The target was a peptidase S24/S26A/S26B/S26C domain-containing protein from an Acholeplasmataceae bacterium.

Target sequence: MIEKIKAREIFDNLAEILAEQDIKIKISGNSMWPFFIDKKTNVRLTKIKSIKKNNVYLFKYQNNYVLHRLIKIKGETLIFQGDGNNAKEIVDKTALVAELVAFENKRLIYTTNKCYRLKVFLYRLLPRRVVIKLFKRVK

Starting nanobody, numbered sequentially like the target: QVQLQESGGGLVQAGGSLRLSCAASGSTDSIFATGWYRQAPGKQRELVAVIIDRSIRYADSVKGRFTISRDNAKNTVYLQMDSLRPEDTAVYYCNAVVFEDTINDYWGQGTQVTVSS

Here is the predicted structure of the unmutated complex.
Amino acid sequence: MIEKIKAREIFDNLAEILAEQDIKIKISGNSMWPFFIDKKTNVRLTKIKSIKKNNVYLFKYQNNYVLHRLIKIKGETLIFQGDGNNAKEIVDKTALVAELVAFENKRLIYTTNKCYRLKVFLYRLLPRRVVIKLFKRVK
Amino acid sequence: QVQLQESGGGLVQAGGSLRLSCAASGSTDSIFATGWYRQAPGKQRELVAVIIDRSIRYADSVKGRFTISRDNAKNTVYLQMDSLRPEDTAVYYCNAVVFEDTINDYWGQGTQVTVSS
């Protein structure tokens, strides 16, 4: 039986690379629907430049790594939630690994794009029950 | 699901060379990192070389002697091992990493490399 290698070694190397350049990763999973699409969206990650509500970050959580949206800042405590999830993650600022600066479904969109930022703001006003029902109907 | 198949291991004299291959099949589009690890008898498995996006990293013990490369058309990763030493003797494992909401690892069965003095 092959023992799994700790994800830590991969992300230690990722942190070193991010100190020098951006990284593009194709994501999978549905936790960031509708903005990120399973096995289609490429994301561009950089080192942490700022901590702002509604930005997306890669962070350490429960011995693994998660790419979700920052929905609330309480001092040193950060609260995250996947765009298509009801569950929340509560972590300290030191858990942050990378910042998302762009993503591409069909075209490249930078997180500074005002239309995108408005869509995120409006989307986050919807009750989570409505969001989950919408995801189930589309899929 | 990703399946990995290593090949190219064997017995070689010190100073010699080997090239390992790792063919990936299945859902390979989602692989964001791929590389080689090794495990010598009685030791923990250690990273040898990894490709993350376009960036390559090597363990200090193999820098300048080993070269990792990738052929995306064949979904195959290679490890060229030159100037082999007896301490390079180990089972070499191919690894692929996918970000599926969290990190998932996939591993090959391993290929034995034995370097005689």
């Amino acid at each position: 039986m092959i023992e799994k290698i700790k994800a830590r070694e991969i992300f230690d190397n990722l942190a070193e690379i991010l100190a020098e350049q951006d990284i593009k990763i194709k994501i999978s999973g549905n936790s960031m629907w509708p903005f990120f699409i399973d096995k289609k969206t490429n994301v561009r990650l950089t080192k942490i430049k700022s901590i702002k509500k509604n930005n997306v970050y890669l962070f350490k959580y429960q011995n693994n790594y998660v790419l979700h949206r920052l929905i609330k800042i309480k001092g040193e405590t950060l609260i995250f939630q996947g765009d298509g999830n009801n569950a929340k993650e509560i972590v300290d600022k030191t858990a942050l690994v990378a910042e998302l600066v762009a993503f591409e479904n069909k075209r490249l969109i930078y997180t500074t794009n005002k239309c995108y930022r408005l869509k995120v703001f409006l989307y986050r006003l919807l009750p989570r029950r409505v969001v989950i029902k919408l995801f189930k109907r589309v899929k | 699901q990703v399946q990995l198949q290593e090949s190219g291991g064997g017995l070689v004299q010190a100073g010699g060379s080997l090239r390992l291959s790792c063919a990936a099949s299945g859902s390979t589009d989602s692989i964001f990192a791929t590389g080689w690890y090794r495990q010598a008898p009685g030791k923990q498995r250690e990273l040898v070389a990894v490709i993350i996006d376009r960036s390559i990293r090597y363990a200090d013990s193999v820098k300048g002697r080993f070269t990792i490369s990738r052929d995306n058309a064949k979904n195959t990763v290679y490890l060229q091992m030159d100037s082999l030493r007896p301490e390079d003797t180990a089972v070499y494992y191919c690894n692929a990493v996918v970000f599926e909401d969290t990190i998932n690892d996939y591993w090959g069965q391993g290929t034995q490399v034995t370097v005689s003095s």

Nothing here was measured: every structure and every effect on binding is a computed prediction.

## Mutant 1: I52->L, S55->N

In the nanobody's CDR2, I52 lay against target helix residues N13, L14 and I17, while S55 touched I17 and hydrogen-bonded to Q21. With I52->L and S55->N, predicted affinity decreased relative to the parent, which was kept.

L52 contacted target I23 instead of the helix, N55 only grazed Q21, and binder R57 lost touch with target N13. Although leucine and isoleucine are equally large, they branch differently, and the helix may have suited the original shapes better.

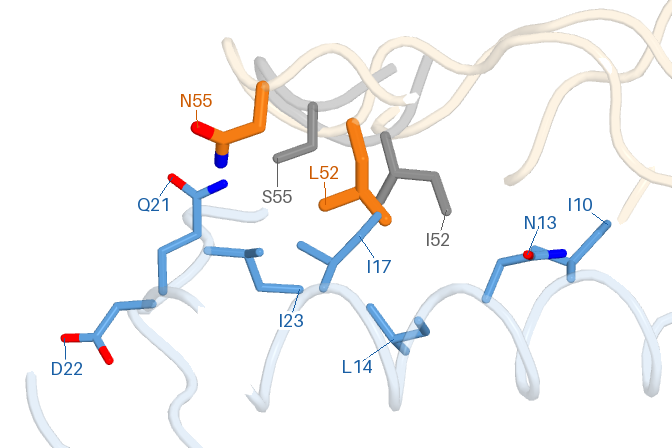
I52->L and S55->N near target N13, L14, I17, Q21 and I23, with old side chains gray, new ones orange and target residues blue. Each close-up shows one of several predicted models, with close polar atoms joined by dashes; the description keeps to bonds found in a majority of the models.

## Mutant 2: S30->F, D53->K

S30 in CDR1 skimmed target K26, S28 and K39. D53 in CDR2 rested on target I23 and K24 and hydrogen-bonded to the K24 backbone. Together, S30->F and D53->K left the modelled hold on the target far looser, and both were dropped.

No reliable binding arrangement emerged. A lysine beside target K24 could have brought charge repulsion, but the bulky F30 may also have contributed.

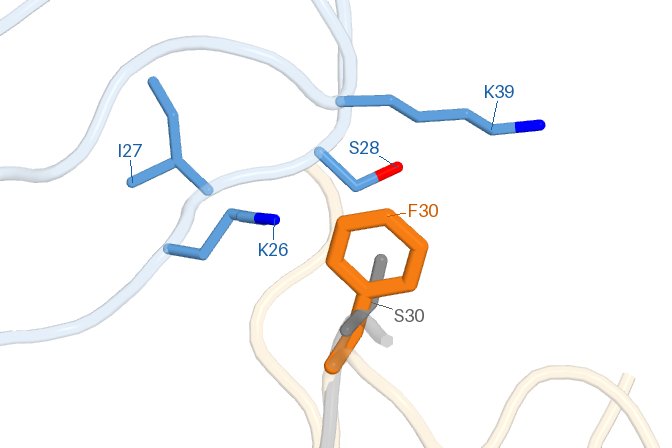
S30->F beside target K26, S28 and K39.

## Mutant 3: D101->H, D105->Y

D101 in CDR3 gripped the target loop from S28 to S31, hydrogen-bonding to its backbone and to the S31 side chain. D105 hardly reached target I5. The pair D101->H and D105->Y likely disfavored complex formation, so the parent stayed.

Y105 gained contact with target K6, A7 and F11, but H101 merely brushed the loop, and the salt bridge from binder R57 to target E16 disappeared. A compact carboxylate accepts hydrogen bonds well from backbone NH groups, a role that histidine probably could not fill here.

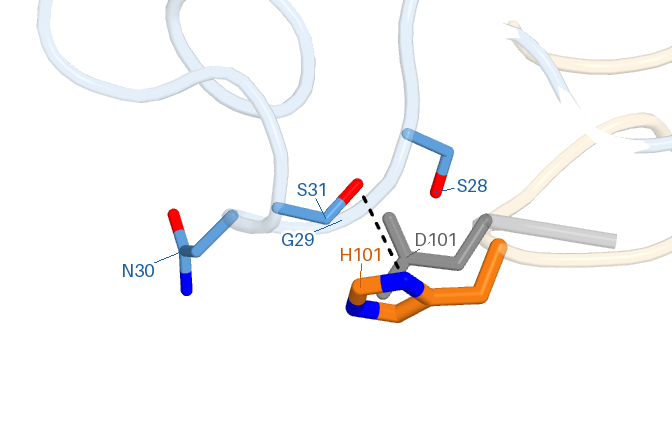
D101->H at target S28, G29, N30 and S31.

## Mutant 4: F32->Y, F99->L

F32 in CDR1 touched target I25. F99 in CDR3 sat against target L58, V66 and L67, with its backbone bonded to S28. For F32->Y with F99->L, computed affinity fell far below the parent's, and the mutant was discarded.

The complex could not be modelled with confidence. Tyrosine's hydroxyl might have been costly to bury near target I25, though the effects of the two mutations were not separated.

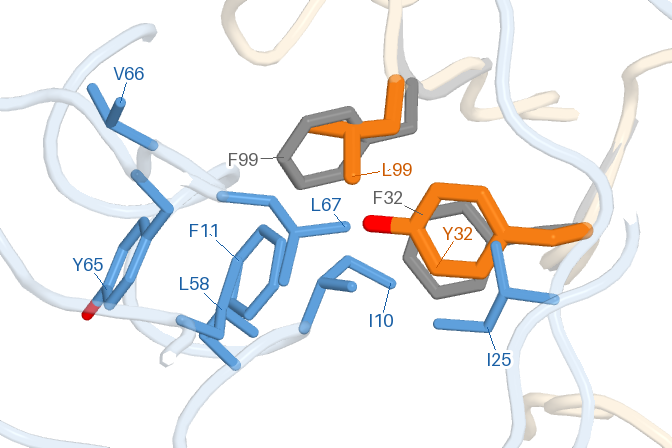
F32->Y and F99->L among target F11, I25, L58, V66 and L67.

## Mutant 5: D53->N, D105->P

D53 held the target strand at I23 and K24, while D105 lay at the fringe near target I5. D53->N and D105->P left the predicted hold about as it was, and neither was adopted.

N53 reproduced the aspartate's contacts, including the bond to the target K24 backbone, suggesting that short polar shape mattered more than charge. P105 reached target I10, but binder D101 lost its bond to target N30.

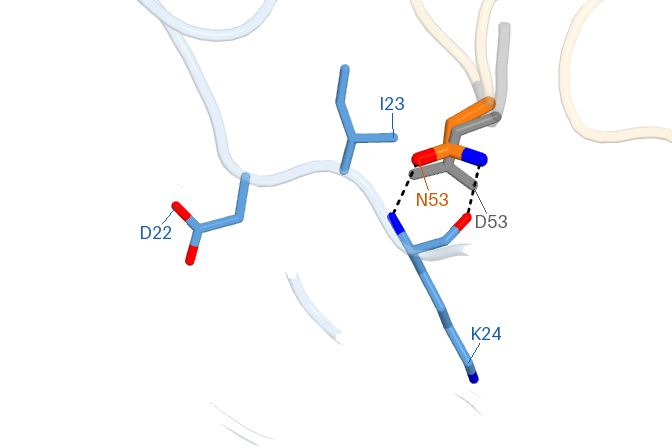
D53->N next to target D22, I23 and K24.

## Mutant 6: R57->L, F99->D

R57 in CDR2 lay along target N13, E16 and I17, forming a salt bridge with E16. F99 occupied the hydrophobic patch around target L58 and L67. In the prediction, R57->L with F99->D strongly disfavored complex formation, and the parent was retained.

The mutant had no dependable placement on the target. Leucine cannot form a salt bridge, and aspartate would put a charge among nonpolar residues, so either change could have been damaging.

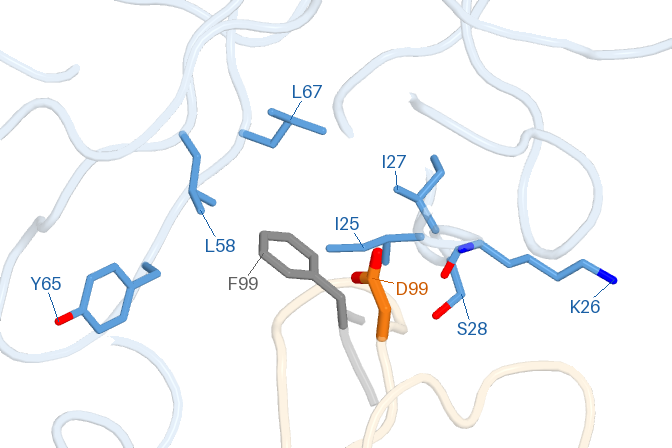
F99->D, laid onto the parent's pose, near target I25, I27, L58 and L67.

## Mutant 7: R57->K, D101->E

R57 paired with target E16 and touched N13 and I17, while D101 bonded to the target's S28–S31 loop. With R57->K and D101->E, both charge-preserving, predicted affinity decreased and the parent remained.

K57 kept the salt bridge but lost the other helix contacts. E101 kept most of its loop bonds, except that to the target S31 backbone. Matching the charge apparently did not replace matching the shape.

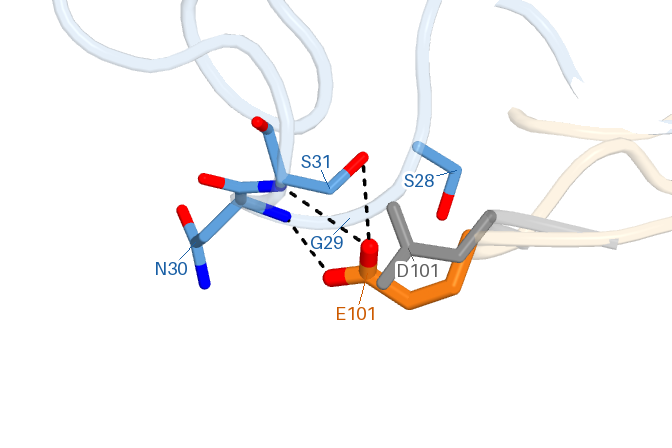
D101->E against target S28, G29, N30 and S31.

## Mutant 8: D53->E, R57->K

This mutant combined D53->E, at the residue bonded to the target K24 backbone, with R57->K, at the partner of target E16. The pair left the computed hold looser than the parent's and was set aside.

E53 preserved the strand contacts, and K57 retained the salt bridge while touching target N13 and I17. These contacts did not explain the decline. R57->K had now appeared in two weaker predictions, though never alone.

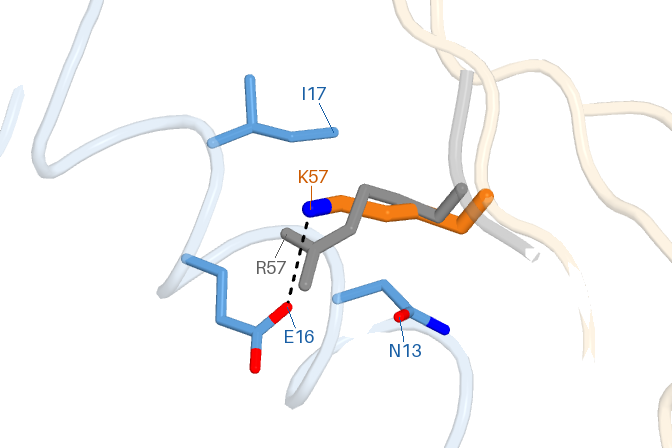
R57->K alongside target N13, E16 and I17.

## Mutant 9: D29->Y, D101->Q

D29 in CDR1 made only glancing contact with target K26, whereas D101 was closely engaged with the S28–S31 loop. D29->Y with D101->Q likely disfavored complex formation by a wide margin, and neither went forward.

Y29 settled against target K26 and K39, but Q101 kept only its backbone bond to S28. Binder F99 and I103 also lost backbone bonds, to target S28 and N64 respectively. A longer, neutral side chain at 101 may have unsettled CDR3 as a whole.

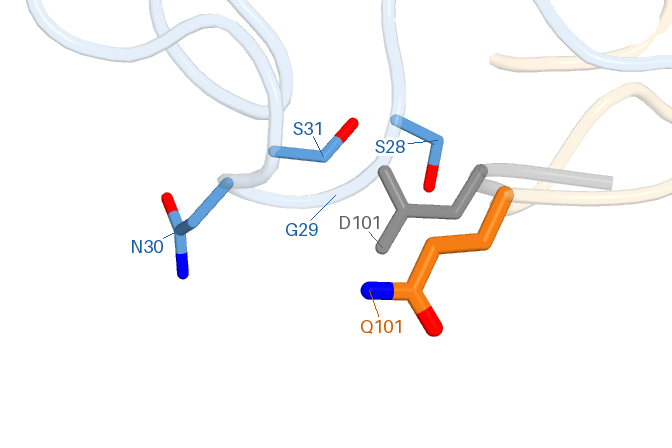
D101->Q by target S28, G29, N30 and S31.

## Mutant 10: D53->L, D105->V

D53 bonded to the edge of the target strand at K24, and D105 had little contact beyond target I5. With D53->L and D105->V, modelled affinity dropped sharply, leaving the parent in place.

No trustworthy complex was obtained. Leucine resembles aspartate in shape but has no side-chain hydrogen bonding, which plausibly mattered at position 53. A contribution from V105 could not be excluded.

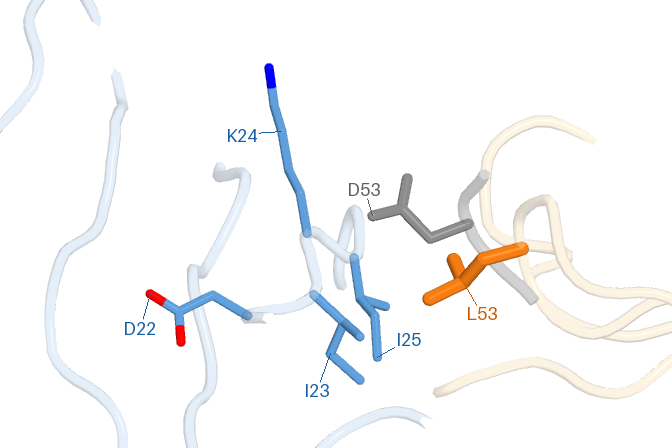
D53->L near target I23, K24 and I25.

## Mutant 11: S30->L, I103->Y

S30 only skirted target K26, S28 and K39. I103 in CDR3 touched target F11 and Y65, and its backbone bonded to N64. S30->L and I103->Y left the predicted hold tighter, and this mutant became the parent.

L30 made fuller contact with serine's former neighbors, and binder D29 formed a salt bridge with target K26. Y103 kept the old contacts, reached target A7 and added a backbone bond with Y65. Leucine probably suited the hydrocarbon stems of the lysines, while CDR3 paired more closely with the target strand; either could account for the gain.

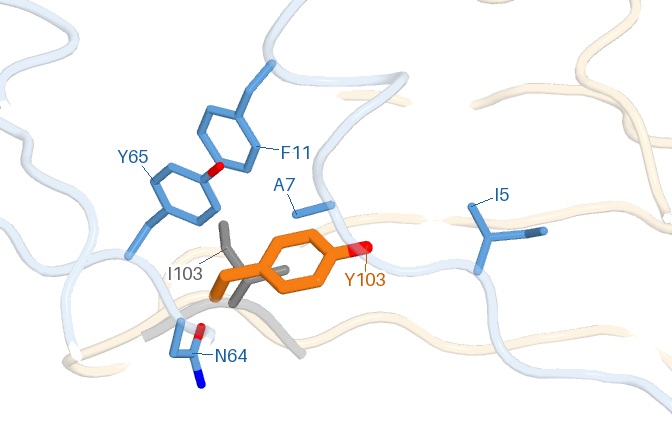
I103->Y among target A7, F11, N64 and Y65.

## Mutant 12: F99->L, T102->A

F99 now contacted target L58, Y65, V66 and L67 and bonded to S28, while T102 in CDR3 hydrogen-bonded to target N64. F99->L with T102->A likely favored complex formation, and both were carried forward.

L99 touched target I27, L58 and L67 and kept the backbone pairing with S28. A102 made little contact, while binder D101 drew closer to target S31. Smaller side chains may have let CDR3 settle better. Leucine was evidently acceptable at 99 in this background, casting more suspicion on F32->Y in mutant 4.

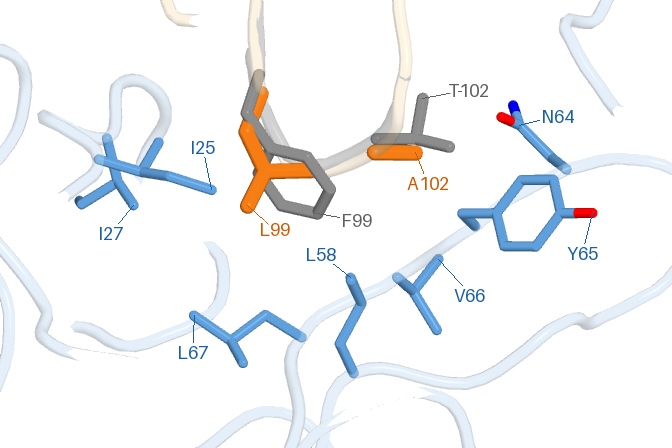
F99->L and T102->A near target I27, L58, N64 and L67.

## Mutant 13: A33->V, D105->W

A33 in CDR1 just grazed target I10, as D105 did target K4 and I5. With A33->V and D105->W, predicted affinity decreased steeply relative to the parent, and both were rejected.

V33 pressed on target I10, and W105 met K6, A7 and I10 and bonded to the N63 backbone. However, binder D101 lost its backbone pairing with target S28, and framework contacts shifted. The added bulk may have displaced the nanobody, so extra local contact did not mean a better complex.

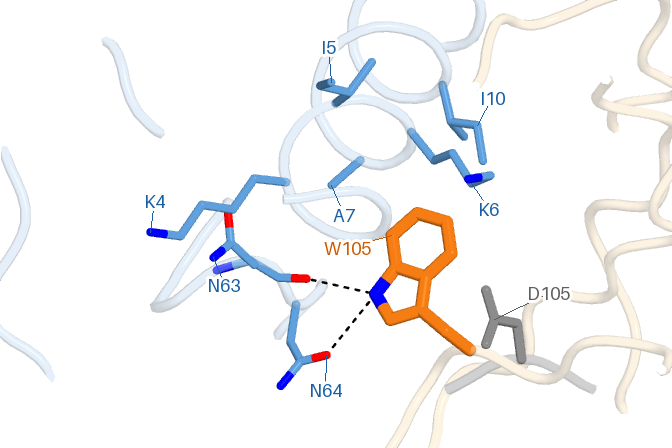
D105->W near target K6, A7, I10 and N63.

## Mutant 14: I52->T, Y103->W

I52 lay on target N13, L14 and I17. Y103 nestled among target K6, A7, F11, N64 and Y65 and hydrogen-bonded to the I5 and A7 backbone. I52->T and Y103->W left the computed hold much looser, so the parent was kept.

The binding mode became uncertain. Threonine would offer the helix less hydrophobic surface, and tryptophan might have been too large for its site.

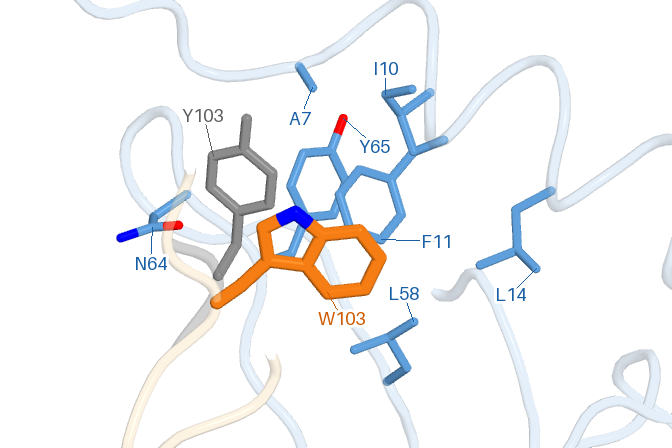
Y103->W, laid onto the parent's pose, near target A7, F11, N64 and Y65.

## Mutant 15: V50->D, L99->F

V50 in CDR2 rested on target I10, and L99 on target I27, L58 and L67. V50->D with the reversion L99->F was predicted to disfavor complex formation strongly, and was not retained.

F99 made broad hydrophobic contact, but D50 largely lost target I10, and framework L47 lost target E9. Since earlier parents had accommodated F99, a charge beside the nonpolar I10 was the likelier cause.

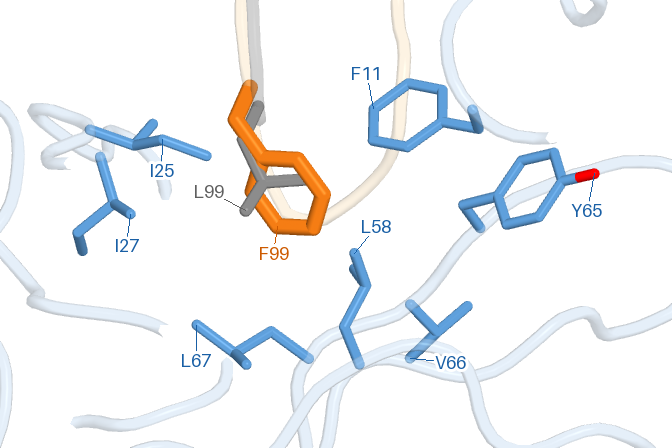
L99->F among target F11, L58, Y65, V66 and L67.

## Mutant 16: Y103->V, D105->E

Y103 spanned the gap from target I5 and A7 to N64 and Y65, while D105 scarcely met target K4 and I5. With Y103->V and D105->E, predicted affinity increased, and the mutant became the parent.

V103 kept contact with target K6, F11 and Y65 and the backbone bonds to N64 and Y65. E105 reached K6 and A7 and bonded to the A7 backbone, perhaps taking over part of tyrosine's role. Binder R57 lost its salt bridge to target E16 and paired with E20 instead.

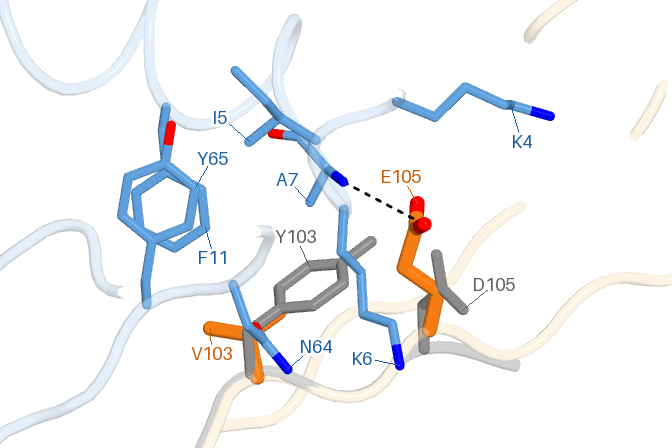
Y103->V and D105->E near target K6, A7, F11 and Y65.

## Mutant 17: S55->L, V103->S

S55 touched target I17 and hydrogen-bonded to Q21, while V103 sat against target K6, F11 and Y65. S55->L and V103->S left the modelled hold far looser, and the parent stood.

L55 contacted target I17 and Q21 without the hydrogen bond. S103 only brushed target N64, having lost both the hydrophobic contacts and the strand pairing. Serine was probably too small and polar there, though L55 may have shared the cost.

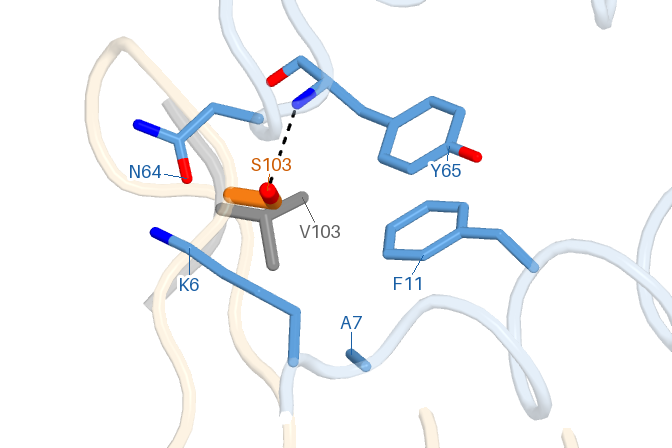
V103->S near target K6, F11, N64 and Y65.

## What the predictions favor

The best design was mutant 16, carrying S30->L, F99->L, T102->A, I103->V and D105->E. Its interface was modelled confidently, and its predicted binding was far better than the starting nanobody's.

Final sequence: QVQLQESGGGLVQAGGSLRLSCAASGSTDLIFATGWYRQAPGKQRELVAVIIDRSIRYADSVKGRFTISRDNAKNTVYLQMDSLRPEDTAVYYCNAVVLEDAVNEYWGQGTQVTVSS

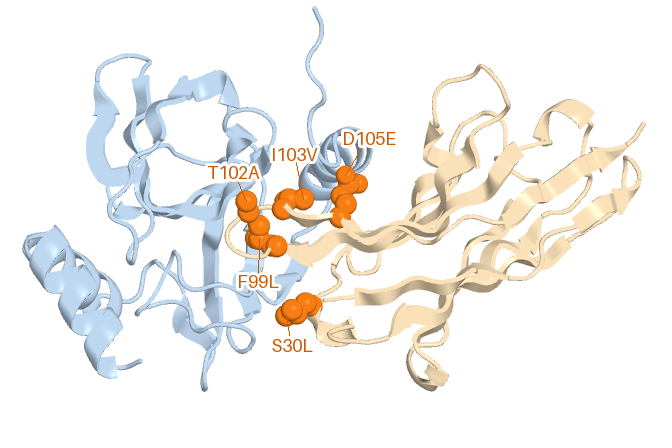
The final complex, with the target pale blue, the binder pale orange and side chains that differ from the start as orange spheres.

Because mutations came in pairs, individual preferences remain inferences. In CDR3, the predictions favored backbone pairing with target S28 and Y65, supported by leucine at 99 against target I25, I27 and L67 and a hydrophobic residue such as valine at 103 against target F11. They favored aspartate at 101 for the S28–S31 loop, alanine at 102 alongside L99, and glutamate at 105 to reach the target A7 backbone.

In CDR2, they favored nonpolar V50 and I52 on the target helix, aspartate or asparagine at 53 for the K24 backbone, serine at 55 for Q21, and arginine at 57 near the helix's glutamates. In CDR1, they favored D29 and L30 around target K26, with F32 against target F11 and I25.

The changes to avoid, on these predictions, were charges on hydrophobic patches at binder positions 50 and 99, lysine or leucine at 53, replacement of D101, serine or tryptophan at 103, and added bulk that gained peripheral contacts at the expense of CDR3's backbone bonds.